# Side-chain swaps in a minibinder for NusB

The target is the transcription antitermination protein NusB.

Target sequence: MRWSSREPAVTATRRRSGRRHRGRELALRVLFELEGSAKDPEKTLLYQADDMGAAADVLAFARSLVWGTLRQLDTIEASISAASVHWRLEEIGKVERAVLRLGGYELLFEPSVPAAVVIDESVELAKAYAGGEAAGYVNGVLGHIAEQQRVGRAAQ

Starting binder sequence: MSLSKKEAKKIFVKGFKKYKKEQEKKGKPLTVESLLDYLHEKEGYPKVFVLNFLDLARELVKQ

Predicted structure:
Amino acid sequence: MRWSSREPAVTATRRRSGRRHRGRELALRVLFELEGSAKDPEKTLLYQADDMGAAADVLAFARSLVWGTLRQLDTIEASISAASVHWRLEEIGKVERAVLRLGGYELLFEPSVPAAVVIDESVELAKAYAGGEAAGYVNGVLGHIAEQQRVGRAAQ
Amino acid sequence: MSLSKKEAKKIFVKGFKKYKKEQEKKGKPLTVESLLDYLHEKEGYPKVFVLNFLDLARELVKQ
Repeated sequence: MRWSSREPAVTATRRRSGRRHRGRELALRVLFELEGSAKDPEKTLLYQADDMGAAADVLAFARSLVWGTLRQLDTIEASISAASVHWRLEEIGKVERAVLRLGGYELLFEPSVPAAVVIDESVELAKAYAGGEAAGYVNGVLGHIAEQQRVGRAAQ
Repeated sequence: MSLSKKEAKKIFVKGFKKYKKEQEKKGKPLTVESLLDYLHEKEGYPKVFVLNFLDLARELVKQ
């Protein structure tokens, strides 16, 4: 009896979930590289996608996130500033800023994505890139933004 | 105690050499992504370490 080990990959669902995570990771790397630089966002997207070996759909998702974040950056930064009043900005690094900008974008402008998903993904990225202290900071700030958004909508 | 950029670069290059030996043993190509994974998973560095040396990483994997 022979069974092919080429059964469908552990599933298309798993690959798709991993591709959304990889898209956020690609977006993080781009935002990190762009901060304080005059680099072209689209060229940076392409270079980072090449480094990562990203598939076309991963790149397309990351492109949407990067440009969305850049278009709304002033609004996003204002929300981050308001939420982080209890934290010193001088202690946060480029990773934390990039993750907060990306997560802030999704919380404020992607209402179809559950806030818990955005926060969990952001915390995982912060932990992998900068460690547990960064993850805790990101969790606190994005959690506050998500709660303020809930309260603001309810008060309308 | 923070590391100077020169000291950090030496550590990065040493890590790359270990990574390269492993990839050669396995017959696998050198890529920025697998280098990042190696330094994070095997050597315990936060992934920002590779981002801070990204241009060098890009050069080294091209051989």

All structures and effects described here come from computation and have not been measured experimentally.

## The contact faces of helices 2 and 3

The first mutant combines V32I, E33F and L36A in binder helix 2, and calculations indicate that it strongly disfavors complex formation relative to the starting design. Binder E33 originally forms a salt bridge with target R29, which phenylalanine cannot do, while binder V32 rests against target D51. The mutant has no reliable bound structure, and no single swap can be blamed. The starting design remains the incumbent, the best design so far.

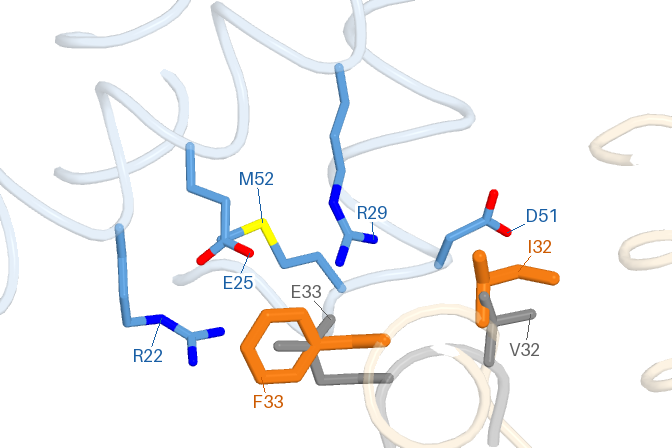
E33F and V32I near target R29, D51 and M52, with old side chains gray, new ones orange and target residues blue. Only one of the repeated predictions is pictured each time, with dashes for its possible hydrogen bonds; the discussion ignores those that don't recur across predictions.

Next to the incumbent, the helix 3 mutant K47Q is predicted to bind far worse. Binder K47 pairs with target E25, lies against target A128 and Y129, and shares a backbone hydrogen bond with that alanine. Glutamine is polar but neutral, so the missing charge may explain why this mutant finds no convincing placement.

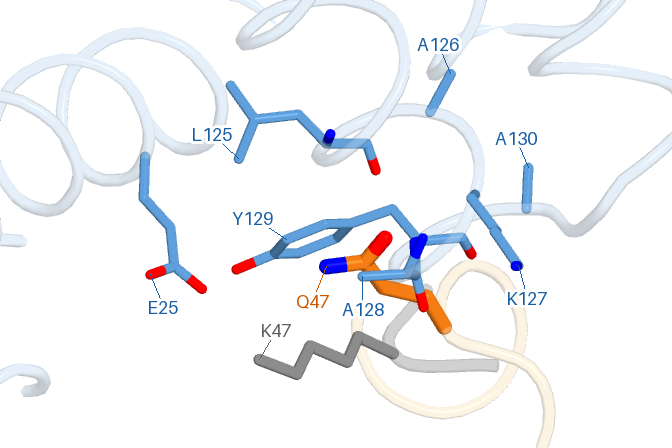
K47Q overlaid on the incumbent's pose, beside target E25, A128 and Y129.

Predicted affinity after K47M, V48W and L54A, all in helix 3, is much lower. Binder V48 normally nestles among target F32, V95 and Y129, where tryptophan may be too bulky. Methionine also removes the charge at binder position 47, and without a dependable model these effects cannot be separated.

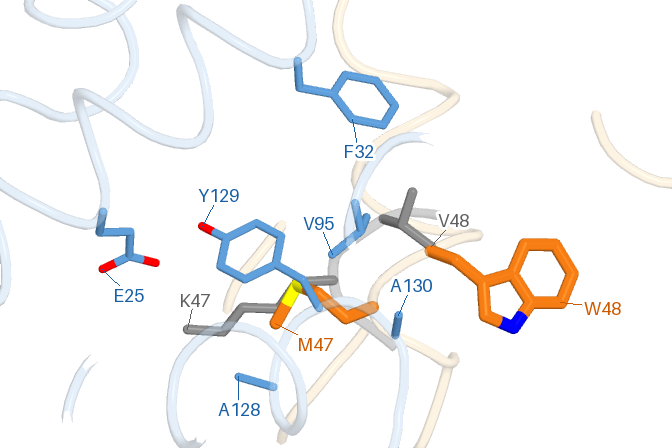
V48W and K47M superimposed on the incumbent's pose, with target E25, F32, V95 and Y129.

The computed effect of L36N in helix 2 is negative for binding. Leucine and asparagine both merely graze target R29 and Y129, so the contacts do not explain the loss.

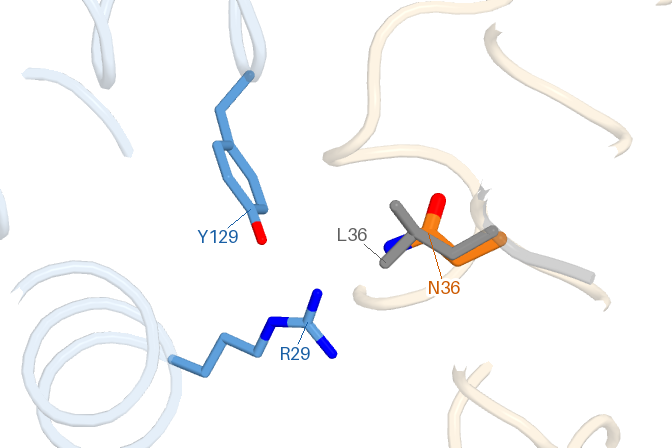
L36N beside target R29 and Y129.

Introduced into the incumbent, L54F produces a large predicted loss in binding. The leucine only skims target E33, Q48 and D51, whereas phenylalanine presses against target Q48. Elsewhere, binder E33 loses its packing with target M52, and binder K47 its backbone hydrogen bond to target A128. The larger ring may gain its contact by unseating other parts of the interface.

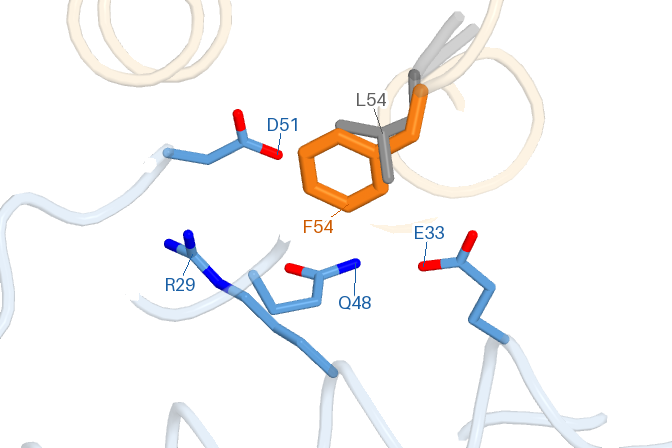
L54F with target R29, E33, Q48 and D51.

## The loop and its flanking helices

Calculations indicate that L36Y, P46V and L51I together strongly disfavor the complex. Binder P46 lies in the loop before helix 3, close to target A130, while binder L51 sits against target R29, F32 and Y129. Losing proline could loosen the loop, and the other swaps could spoil the fit, but the mutant's position is too uncertain to tell.

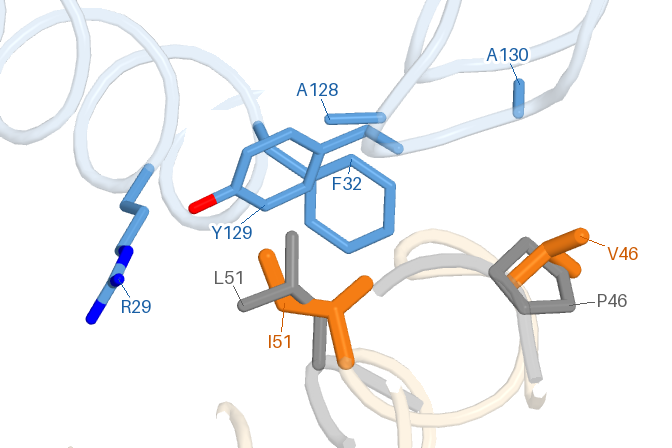
P46V and L51I laid onto the incumbent's pose, near target R29, F32, Y129 and A130.

Compared with the incumbent, the helix 3 mutant R58H is expected to bind better. Arginine forms salt bridges with target E33 and D51. Histidine gives these up but stays against target D51, hydrogen bonds to it and adds packing with target Y47. These contacts apparently outweigh the lost charge pairs in this setting, and R58H is carried forward.

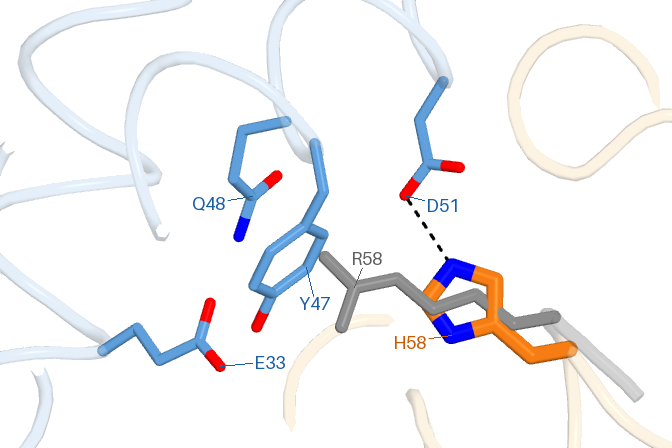
R58H among target E33, Y47, Q48 and D51.

Modelled affinity following E33R, L36M and K47Q turns out far lower. In the new incumbent, binder E33 bridges target R22 and R29, so arginine here would face like charges. No trustworthy complex emerges, although K47Q was already damaging alone and repulsion need not be the cause.

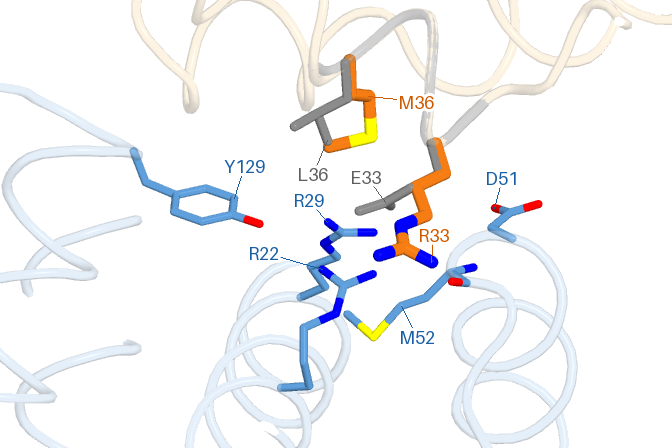
E33R and L36M overlaid on the incumbent's pose, with target R22, R29 and Y129.

For K47W, V48Y and L54V, the computed outcome is strongly negative for binding. Large aromatic side chains replace both the lysine that pairs with target E25 and the compact valine beside target F32. Crowding and lost charge are plausible causes, but no clear binding geometry is available to check them.

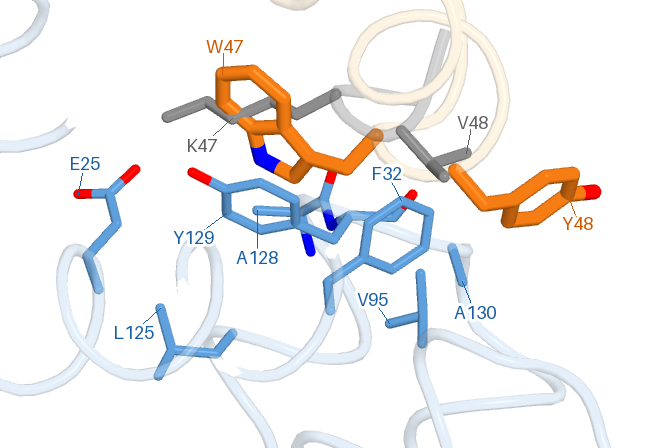
K47W and V48Y placed on the incumbent's pose, near target E25, F32, V95 and Y129.

Adding L36A, V48L and L54R to the incumbent produces a steep predicted loss in binding. Leucine keeps binder position 48 hydrophobic, yet its longer shape may suit target F32, V95 and Y129 less well. The mutant cannot be placed reliably, and either companion swap could also be responsible.

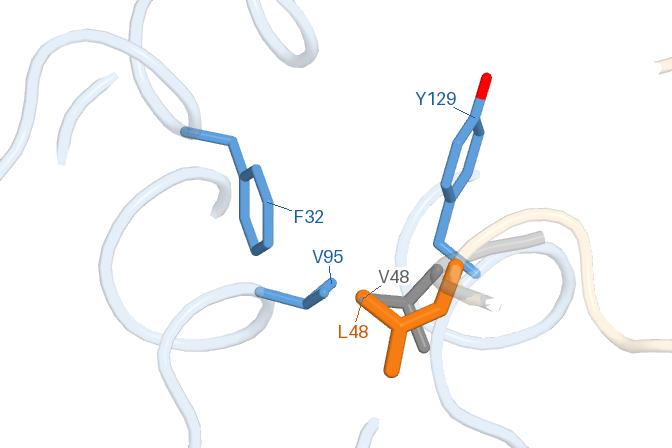
V48L against target F32, V95 and Y129.

## Helix 1 and the contacts with target R22 and R29

Calculations indicate that I11L, V13I and E33D together favor complex formation. Binder positions 11 and 13, in helix 1, make no lasting target contact before or after. The shorter aspartate keeps the salt bridges to target R22 and R29 and the packing with target M52.

Binder V32 and D33 gain backbone hydrogen bonds to target D51, and binder L36 replaces L51 against target R29. On the other hand, binder H58 loses its hydrogen bond to target D51, binder P46 eases away from target A130, and binder K47 nears the like charge of target R29. Helix 2 may be better seated, though no swap earns the credit alone. All three enter the incumbent.

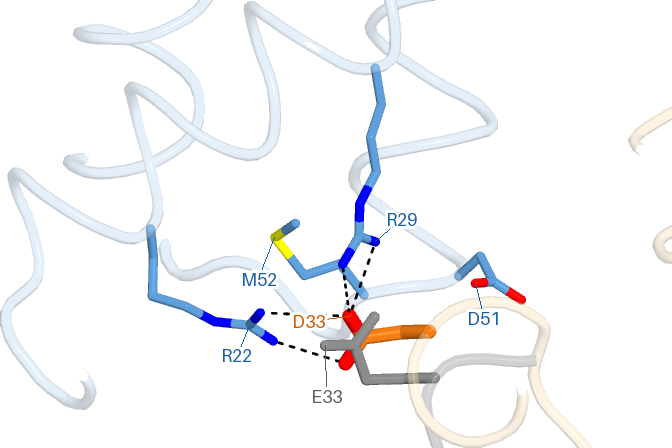
E33D with target R22, R29, D51 and M52.

Next to this incumbent, the mutant with D33P, L36Q and L51P is predicted to bind far worse. It discards the acid facing target R22 and R29 and the leucine covering target F32 and Y129. Proline lacks a backbone amide hydrogen and could also distort both helices, consistent with the absence of a well-defined complex.

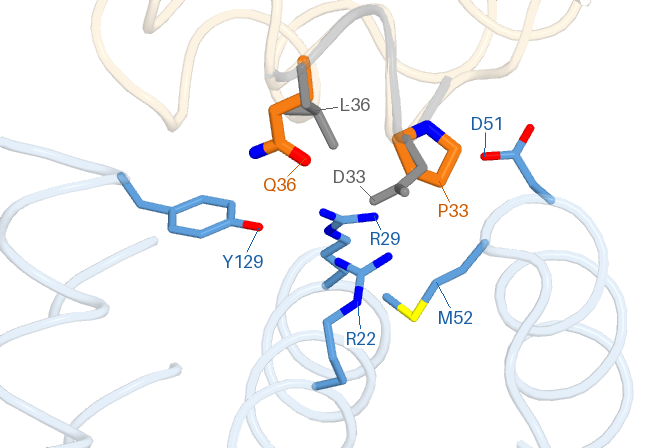
D33P and L36Q superimposed on the incumbent's pose, beside target R22, R29 and Y129.

## Along helix 3 and its neighbors

Predicted affinity after V48S is much lower. Serine retains the backbone hydrogen bond with target Y129 and adds another bond to that residue's backbone, but loses valine's packing with target F32, V95 and Y129. The extra polar contact appears to be a poor exchange for covering this hydrophobic patch.

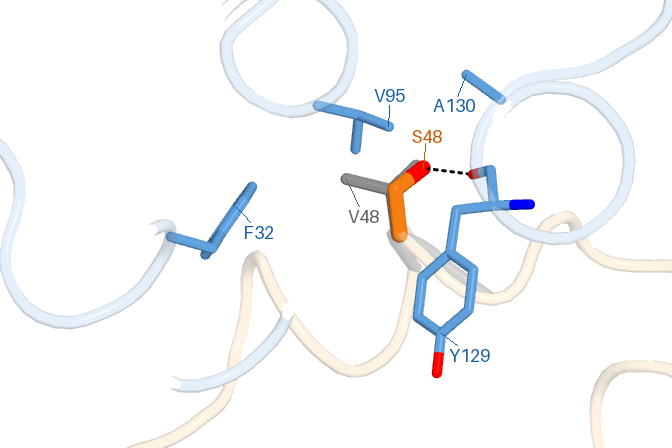
V48S beside target F32, V95, Y129 and A130.

Computed against the incumbent, H58R is positive for binding. Arginine gives up the contact with target Y47 and restores the salt bridges to target E33 and D51. Binder P46 returns to target A130, while binder L36 loses its packing with target R29. Binder D33 now bonds to target D51 backbone to backbone, and binder V32 loses its hydrogen bond there.

This reverses an earlier favorable swap, but the binder now carries L11, I13 and D33. In that background histidine had already lost its hydrogen bond to target D51, which may tip the balance toward arginine. H58R is kept.

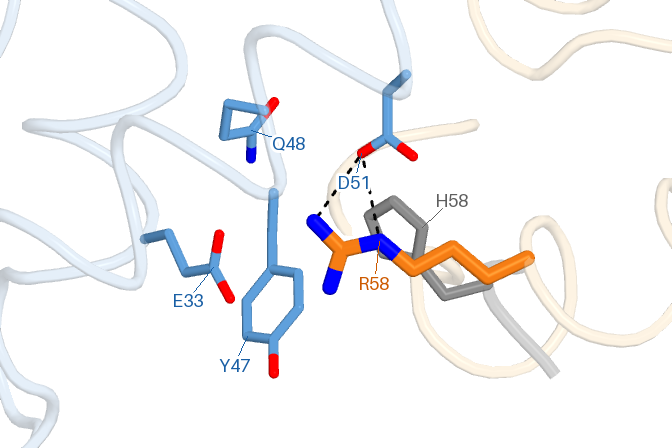
H58R among target E33, Y47, Q48 and D51.

Introduced alone, K47M produces a large predicted loss in binding. Methionine resembles lysine's long hydrocarbon stem but cannot form a salt bridge with target E25, and the model settles on no credible arrangement. Together with K47Q, this suggests that neither length nor polarity substitutes for the charge.

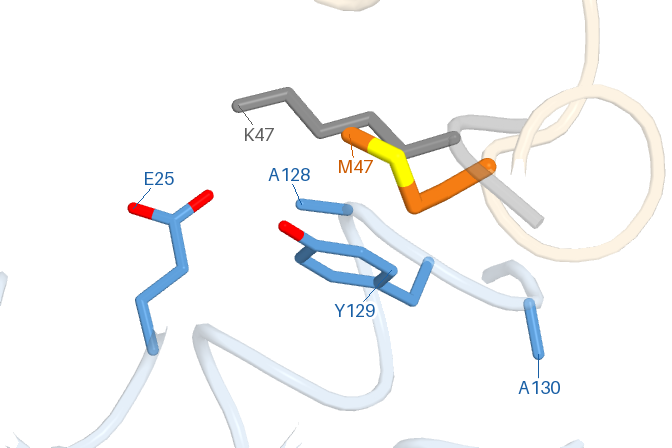
K47M laid onto the incumbent's pose, with target E25, A128 and Y129.

Calculations indicate that D33N, P46R and R58Y together disfavor complex formation. Asparagine hydrogen bonds to target R29 but loses the salt bridges to target R22 and R29. Tyrosine lies against target Y47 and D51 without arginine's charge pairs. Binder R46 gains a salt bridge with target E7, yet the binder shifts, and its V32 and H40 lose their packing with target D51 and A128, respectively. The new contacts seemingly fail to repay these losses, and the incumbent stays.

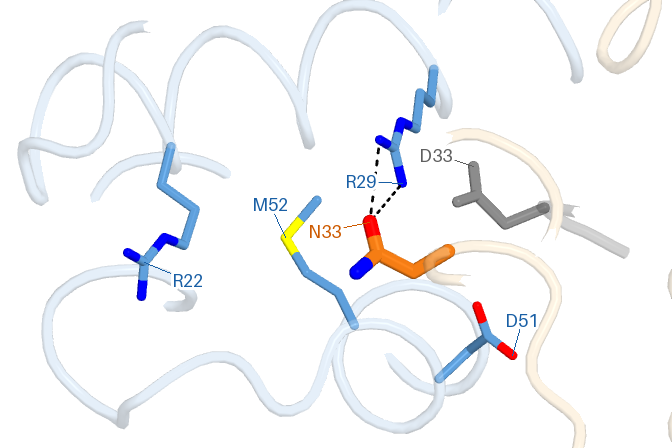
D33N near target R22, R29, D51 and M52.

## The whole interface

The best design carries I11L, V13I and E33D, with position 58 back at arginine, and is predicted to bind far better than the starting design.

Final binder sequence: MSLSKKEAKKLFIKGFKKYKKEQEKKGKPLTVDSLLDYLHEKEGYPKVFVLNFLDLARELVKQ

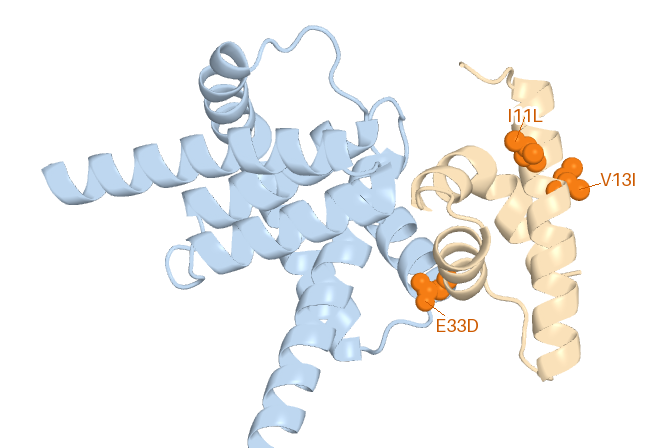
The final complex, with the target pale blue, the binder pale orange and the side chains changed by I11L, V13I and E33D as orange spheres.

The predictions favor a binder that matches NusB's charges around a compact hydrophobic contact. Binder position 33 suits an acid facing target R22 and R29, with aspartate preferred when accompanied by L11 and I13. Binder position 47 calls for lysine opposite target E25. At binder position 58, arginine facing target E33 and D51 is favored in the final background, although histidine does better in the starting one.

Binder V48 and L51 supply aliphatic packing against target F32 and Y129, supported by binder V32, H40 and P46. The leucines at binder positions 36 and 54 are worth keeping despite their light contacts. The predictions argue against neutralizing binder position 47, making 36 or 48 polar, or putting a bulky ring at 54. Less certainly, because these swaps came in combinations, they also discourage larger side chains at 48, removal of the acid at 33 and prolines within the contacting helices.